The target is small ribosomal subunit protein uS11.

Target sequence: MARKTNTRKKRVKKNIEAGIAHIRSTFNNTIVTLTDTHGNALSWSSAGALGFRGSRKSTPFAAQMAAEAASKVAMEHGLKTLEVTVKGPGAGREAAIRALQAAGLEVTAIRDVTPVPHNGCRPPKRRRV

Starting minibinder sequence: SLEAFLAERRDYQRQYVAAEELEQELIEEGAYDADERREFQAMFNWLEEQLEEVAGEIEDAQQ

In silico complex, binder last:
């Protein structure tokens, strides 16, 4: 019987051509996470992770840098196209999207998934014709 | 090389701490719901996998 060796899993290059960009934008930060279509992370970055501090974390430039950093890593896995989900009110969300496009990724859809407070059931509809 | 693997581990450890701090910031701002919980869990899972992989490489390099 061949002896099993406890070999650690080797890193395998993934050829993930389509994925999802999750842009979380707040007044204090911008977070960019790039995943495959199943939600497994390929890369991530944020303004804070790049060393921006204080009010500089909330700038469009910091958001641009975060998106550029995440896209470089994800493109090493073969990423070419993205659907973008954007959440939150911060000024960096548009800059992040533009930076993904400038890096060479094709943005096929943009969805704003910012939650809207909703306090109750809608009564049955009535037609007014 | 061992030095490269050690540097890689330190970078993933730093990223893990940064992700924890960011998660806490979102919770305190009231900007943390089920979507963010899934996204941060995916981030932590990925970082844990990278840390496990590099730990094996460090161990091999020390043999």
């Amino acid at each position: 019987m061949a002896r099993k060796t406890n070999t650690r899993k080797k890193r395998v290059k993934k050829n993930i051509e389509a994925g999802i960009a999750h842009i979380r934008s707040t007044f204090n930060n911008t977070i960019v996470t790039l995943t495959d279509t199943h939600g497994n992370a390929l890369s991530w970055s944020s303004a804070g992770a790049l060393g921006f501090r204080g009010s500089r974390k909330s700038t469009p430039f910091a958001a641009q840098m975060a998106a550029e950093a995440a896209s470089k890593v994800a493109m090493e896995h073969g990423l070419k196209t993205l659907e973008v989900t954007v959440k939150g009110p911060g000024a960096g969300r548009e800059a992040a999207i533009r930076a993904l496009q400038a890096a060479g990724l094709e943005v096929t859809a943009i969805r704003d998934v910012t939650p809207v407070p909703h306090n109750g059931c809608r009564p049955p509809k009535r037609r007014r014709v | 090389s061992l030095e490269a693997f050690l540097a890689e581990r330190r970078d993933y450890q730093r990223q893990y701490v940064a992700a924890e701090e960011l998660e806490q910031e979102l919770i305190e701002e009231g900007a943390y719901d089920a979507d963010e919980r899934r996204e941060f869990q995916a981030m932590f899972n990925w970082l844990e996998e990278q840390l496990e992989e590099v730990a094996g490489e460090i161990e091999d390099a020390q043999q």

All structures and binding changes described here are computational predictions, not experimental observations.

## Mutant 1: L26M/E53I

In the binder, Leu26 on helix 1 rests against target Ile31, while Glu53 on helix 2 only grazes target Lys9, Lys10 and Arg11. Would L26M/E53I disrupt binding?

No, it greatly enhances predicted binding, and this mutant becomes the template for further changes. Met26 reaches target Thr26 as well as Ile31, Ile53 packs along Lys9, Lys10 and Arg11, and binder Glu57 gains a salt bridge to Arg11. Isoleucine may suit the long hydrocarbon stems of these basic residues, but neither change can be credited alone.

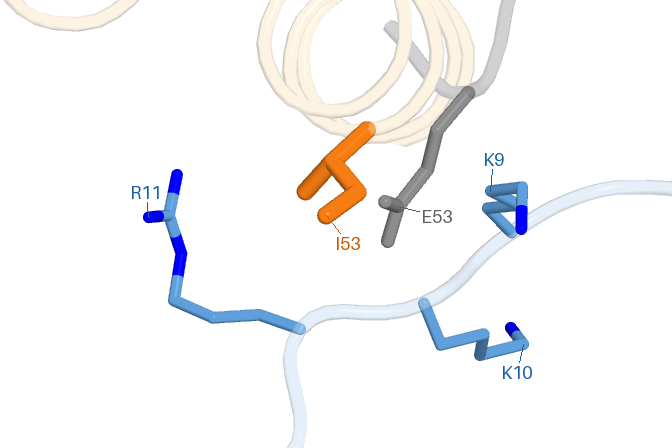
E53I beside target Lys9, Lys10 and Arg11, with the old side chain in gray, the new one in orange and target residues in blue. The close-ups each come from a single predicted structure, whose polar contacts are dashed; the text follows the consensus of the predictions, so the two can differ.

## Mutant 2: A31R

Ala31, in the loop between the binder's helices, makes only glancing contact with target Thr26. Is A31R good or bad for binding?

Very bad, according to the prediction, so the template keeps alanine. The mutant cannot be placed reliably on the target. A long, positive side chain may be hard to accommodate near target Lys87, though there are no contacts to confirm this.

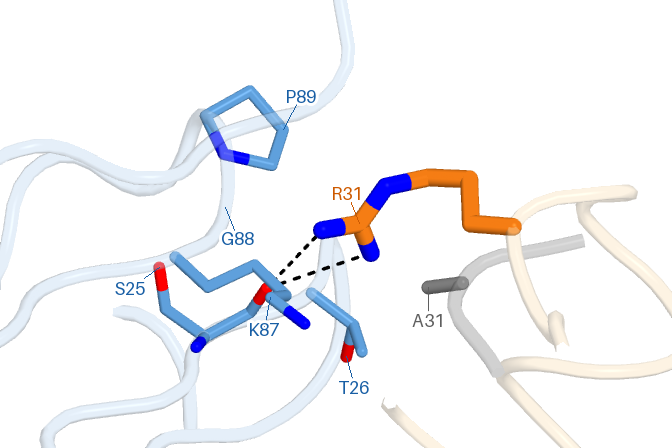
A31R with target Ser25, Thr26, Lys87, Gly88 and Pro89.

## Mutant 3: Q15Y/M26L

On binder helix 1, Gln15 lies against target Trp44 and hydrogen-bonds to it, while Met26 contacts target Thr26 and Ile31. How would you characterise the effect of Q15Y/M26L?

Strongly unfavourable: predicted binding suffers, and both changes are dropped. No dependable bound structure emerges. Tyrosine may fit poorly beside Trp44, and restoring leucine may give up some packing, but their effects cannot be separated here.

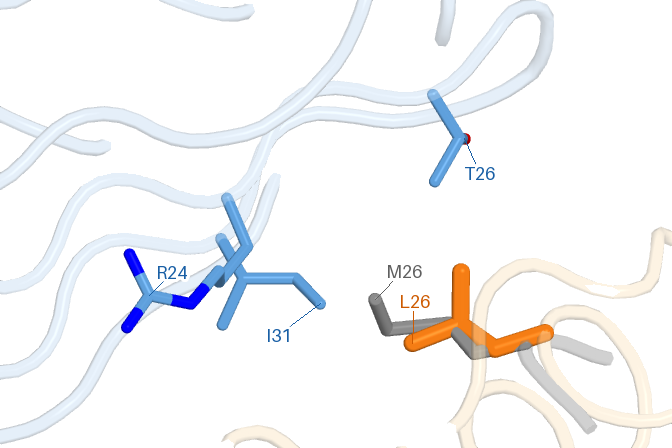
M26L with target Arg24, Thr26 and Ile31.

## Mutant 4: W46I

Trp46 on binder helix 2 covers target Ala41, Leu42, Ser43 and Trp44, and hydrogen-bonds to the Leu42 backbone. Does W46I reduce how well the binder holds on?

Yes, the modelled hold is reduced, and tryptophan stays. Ile46 packs against Ala41 alone, and binder Gln15 loses its hydrogen bond to target Trp44. Isoleucine is probably too small to span a surface that a broad aromatic ring can cover.

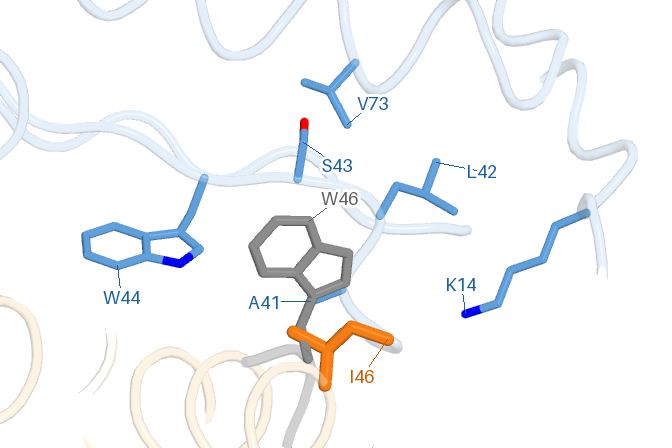
W46I with target Lys14, Ala41, Leu42, Ser43, Trp44 and Val73.

## Mutant 5: M43I

Met43 on binder helix 2 leans on target Trp44. Does M43I leave binding increased, decreased or unchanged?

Predicted binding is greatly increased, and this mutant becomes the template. Ile43 keeps the Trp44 contact and adds target Thr33. A compact, branched side chain plausibly fits these strand residues more snugly than flexible methionine, and has less freedom to lose on binding.

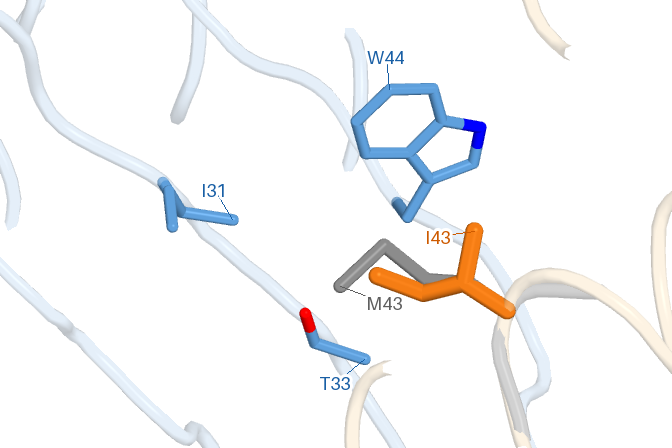
M43I with target Ile31, Thr33 and Trp44.

## Mutant 6: E39L

Glu39 on binder helix 2 packs and hydrogen-bonds with target His22, and forms a salt bridge with target Arg24. Is the E39L version a better binder than the template?

No, they are predicted to be on par, and the template stands. Leu39 gives up the polar interactions but lies against both His22 and Arg24. Either nonpolar contact makes up the difference, or those interactions contribute little overall.

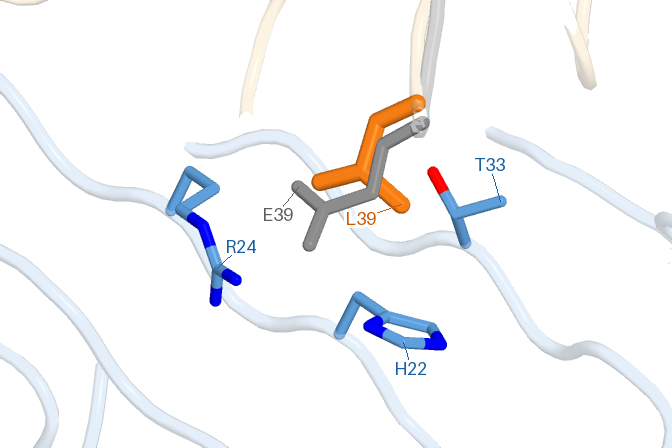
E39L with target His22, Arg24 and Thr33.

## Mutant 7: W46Y

Binder Trp46 spans the target from Ala41 to Trp44 and donates a hydrogen bond to the Leu42 backbone. Would W46Y disrupt binding?

No, computed binding looks undisturbed, though the change is not carried forward. Tyr46 covers the same residues without the hydrogen bond. Elsewhere, binder Gln50 gains a hydrogen bond to target Arg11, and binder Ile43 loses contact with target Thr33. Set beside W46I, this suggests that aromatic coverage matters more than the backbone bond.

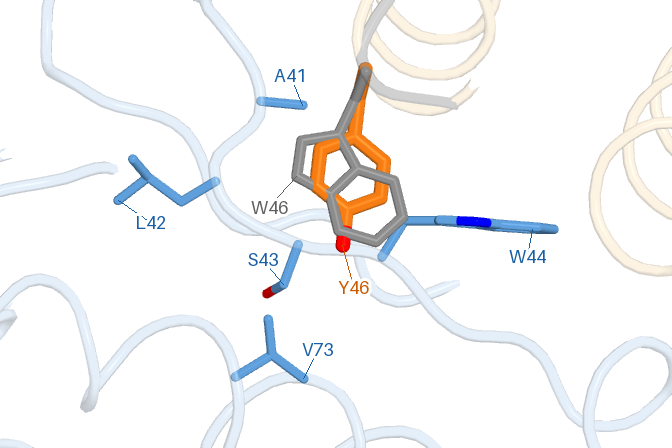
W46Y with target Ala41, Leu42, Ser43, Trp44 and Val73.

## Mutant 8: E39Y/E52L

On binder helix 2, Glu39 engages target His22 and Arg24, whereas Glu52 just brushes target Lys9. Is E39Y/E52L good or bad for binding?

Bad, by a wide predicted margin, and neither change is kept. Tyr39 still packs and hydrogen-bonds with His22 but has no salt bridge to Arg24. Leu52 only skims target Thr7 and Lys9, and binder Ile43 parts from target Thr33. Since E39L loses the same bridge harmlessly, tyrosine's bulk or the combined loss of negative charge is a likelier cause.

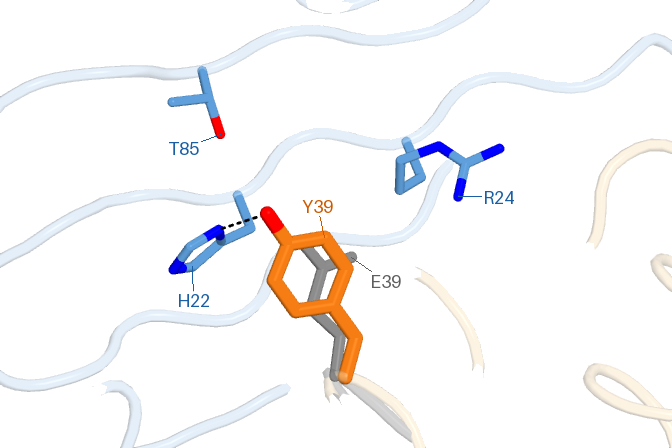
E39Y with target His22, Arg24 and Thr85.

## Mutant 9: E36K

Glu36, early in binder helix 2, lies against target Arg24 and Lys87 and forms salt bridges with both. What is the effect of E36K on binding?

Highly unfavourable: modelled binding falls sharply, so glutamate remains. Lys36 still touches Arg24, but the salt bridges and the Lys87 contact are gone. Reversing the charge probably turns attraction to this basic patch into repulsion.

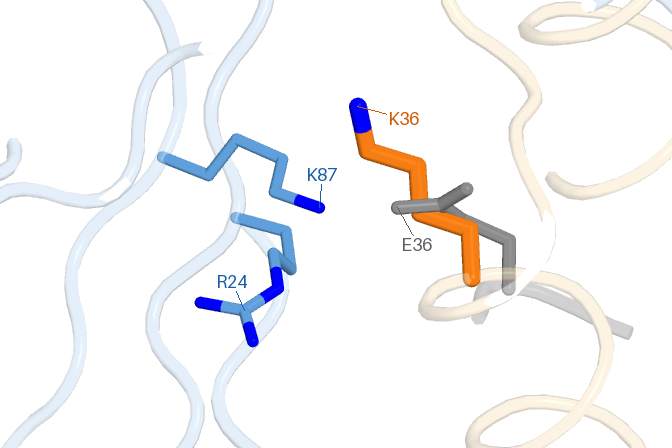
E36K with target Arg24 and Lys87.

## Mutant 10: I43F

Binder Ile43 nestles against Thr33 and Trp44 on the target's strands. Does I43F loosen the binder's hold?

Yes, the hold is predicted to be much weaker, and the template retains isoleucine. The mutant has no convincing position on the target. A phenyl ring may be too large or rigid for a space that accepts methionine and favours isoleucine.

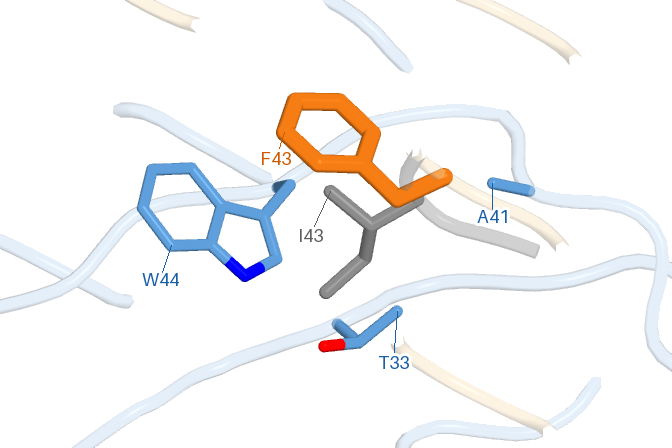
I43F with target Thr33, Ala41 and Trp44.

## Mutant 11: E39D

Binder Glu39 hydrogen-bonds to target His22 and pairs with the charge of target Arg24. Is binding increased, decreased or unchanged by E39D?

Essentially unchanged in the prediction, so the template stays as it is. The shorter Asp39 keeps the salt bridge and still rests on His22, but the hydrogen bond disappears, as does the contact between binder Ile43 and target Thr33. As with E39L, the His22 hydrogen bond appears dispensable.

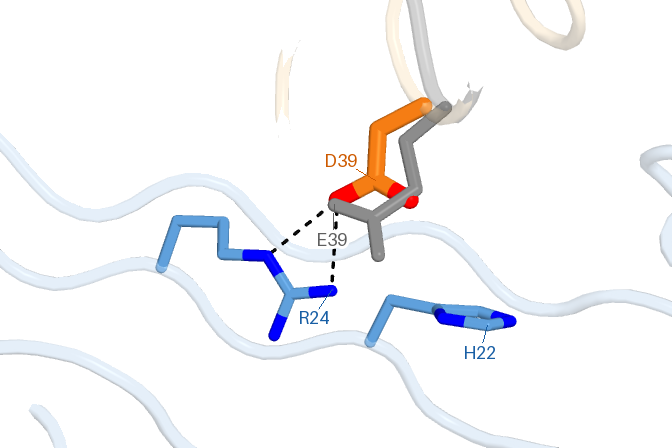
E39D with target His22 and Arg24.

## Mutant 12: Q15M

Gln15 on binder helix 1 meets target Trp44 through both packing and a hydrogen bond. Does the Q15M version bind better than the template?

No, it is predicted to be a far poorer binder and is set aside. Met15 preserves the packing but not the hydrogen bond. Binder Glu29 also loses its hydrogen bond to target Thr26, and binder Ile43 leaves target Thr33, although binder Glu52 settles against target Lys9. Glutamine's polar amide may help position the helix in a way methionine cannot.

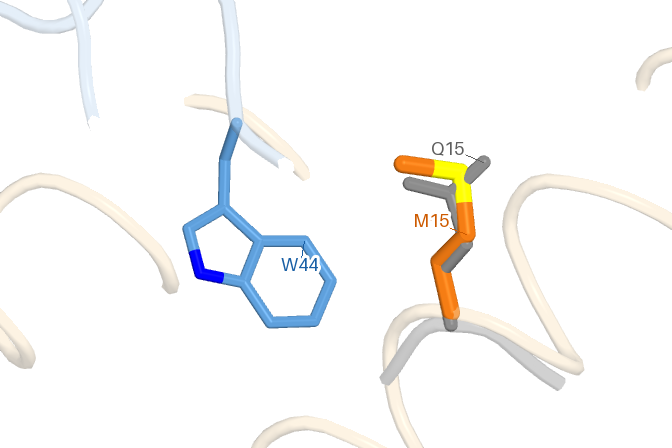
Q15M with target Trp44.

## Mutant 13: A19F

Ala19 on binder helix 1 sets its methyl group against target Trp44. Would A19F disrupt binding?

Yes, computed binding is severely disrupted, and alanine is retained. Phe19 still contacts Trp44, and binder Glu52 gains contact with target Lys9. However, binder Arg14 and Trp46 lose their hydrogen bonds to the target backbone, and binder Leu22 separates from target Asn29. Losses on both helices suggest that the large ring wedges apart a close-fitting interface.

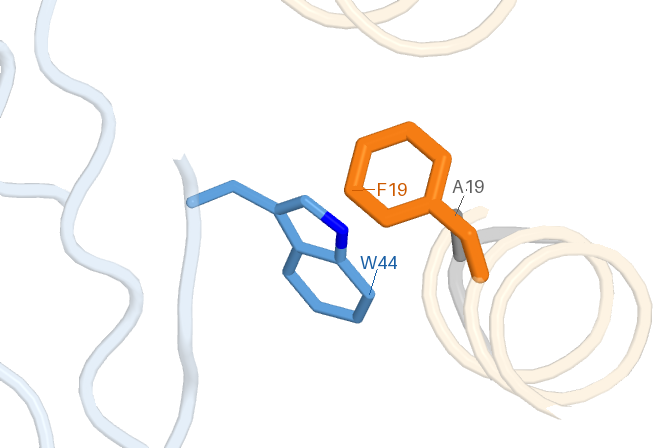
A19F with target Trp44.

## Mutant 14: L22D

Leu22 on binder helix 1 presses against target Asn29 and Ile31. Is L22D good or bad for binding?

Good: predicted binding improves, and this mutant becomes the template. Asp22 stays against Ile31 and forms hydrogen bonds with target Asn29 and Ser46. Binder Gln15 no longer packs against target Trp44 but keeps its hydrogen bond. The likely gain is that aspartate satisfies polar groups to which leucine cannot bond.

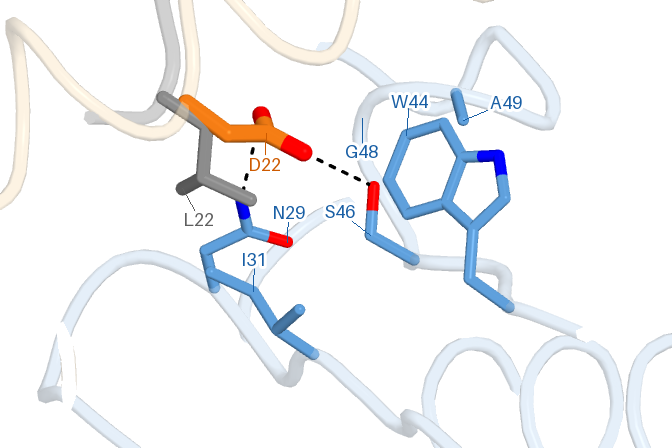
L22D with target Asn29, Ile31, Trp44, Ser46, Gly48 and Ala49.

## Mutant 15: E29T

Glu29, late in binder helix 1, hydrogen-bonds to target Thr26 and Asn28 and lies against the latter. How would you describe the effect of E29T?

Neutral: modelled binding is about the same, and the template keeps glutamate. Thr29 loses the hydrogen bonds and scarcely reaches Asn28. Those bonds may be worth little more than the ones the same groups can make with water.

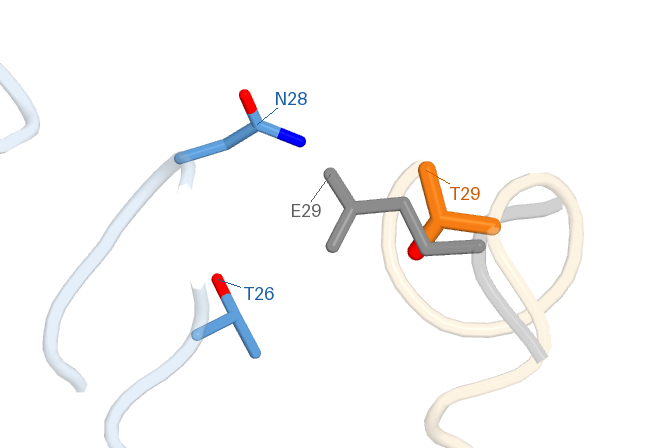
E29T with target Thr26 and Asn28.

## Mutant 16: E57D/E59G

Near the end of binder helix 2, Glu57 forms a salt bridge with target Arg11, and Glu59 with target Arg8. Does E57D/E59G weaken the hold on the target?

No, the expected hold is largely unaffected, and the template is unchanged. Asp57 maintains the Arg11 bridge, Gly59 hardly meets Arg8, and binder Glu52 gains packing against target Lys9. The Glu59 bridge seems expendable, perhaps because binder Asp60 can also pair with Arg8.

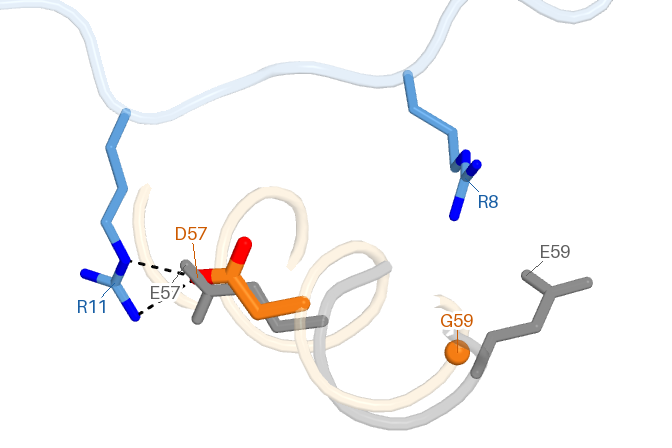
E57D/E59G with target Arg8 and Arg11.

## Mutant 17: R14I/L47K

Arg14 on binder helix 1 hydrogen-bonds to the backbone of target Ala49, and Leu47 on binder helix 2 sits at the fringe of target Trp44. Does R14I/L47K increase binding, decrease it or leave it unchanged?

Predicted binding is greatly decreased, and neither change is adopted. The bound arrangement is too uncertain to interpret. Isoleucine cannot make arginine's side-chain hydrogen bond, and lysine brings a charge close to a hydrophobic patch, so either or both could be responsible.

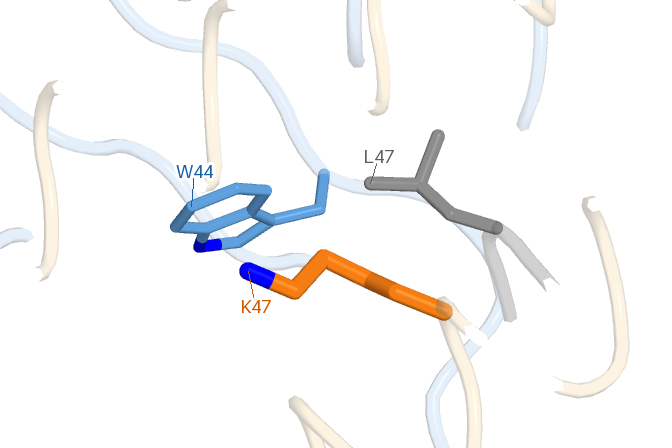
L47K with target Trp44.

## What the target wants from a binder

The best design overall is mutant 14, which carries L22D/L26M/M43I/E53I and is predicted to bind far better than the starting design, with a confidently modelled interface.

Final sequence: SLEAFLAERRDYQRQYVAAEEDEQEMIEEGAYDADERREFQAIFNWLEEQLEIVAGEIEDAQQ

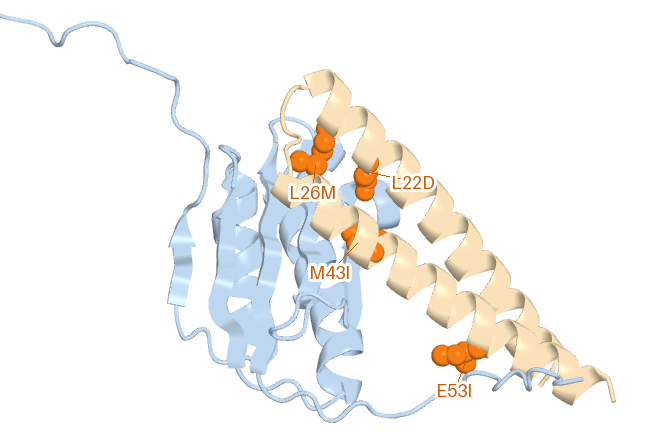
The final complex, with the target in pale blue, the binder in pale orange and the side chains that differ from the start as orange spheres.

The predictions favour a close fit around target Trp44. On the binder, that means hydrogen-bonding glutamine at position 15, small alanine at 19, branched isoleucine at 43, and tryptophan or tyrosine at 46. Nearby, aspartate is preferred to leucine at binder position 22, where it can bond to target Asn29 and Ser46.

They also favour negative charge facing target Arg24 and Lys87, supplied by binder Glu36, with Asp33 and Asp35 also pairing with Lys87. Binder Met26 and Ile53 are favoured as a pair, the first against target Ile31 and the second along target Lys9 to Arg11. Binder Arg14 and Leu47 are best retained, although they are only tested together.

The binder has more freedom elsewhere: leucine or aspartate at 39, threonine at 29, and E57D/E59G all leave predicted binding about the same. The predictions argue against phenylalanine at 19 or 43, methionine at 15, isoleucine at 46, a positive side chain at 31 or 36, and the combinations Q15Y/M26L and E39Y/E52L.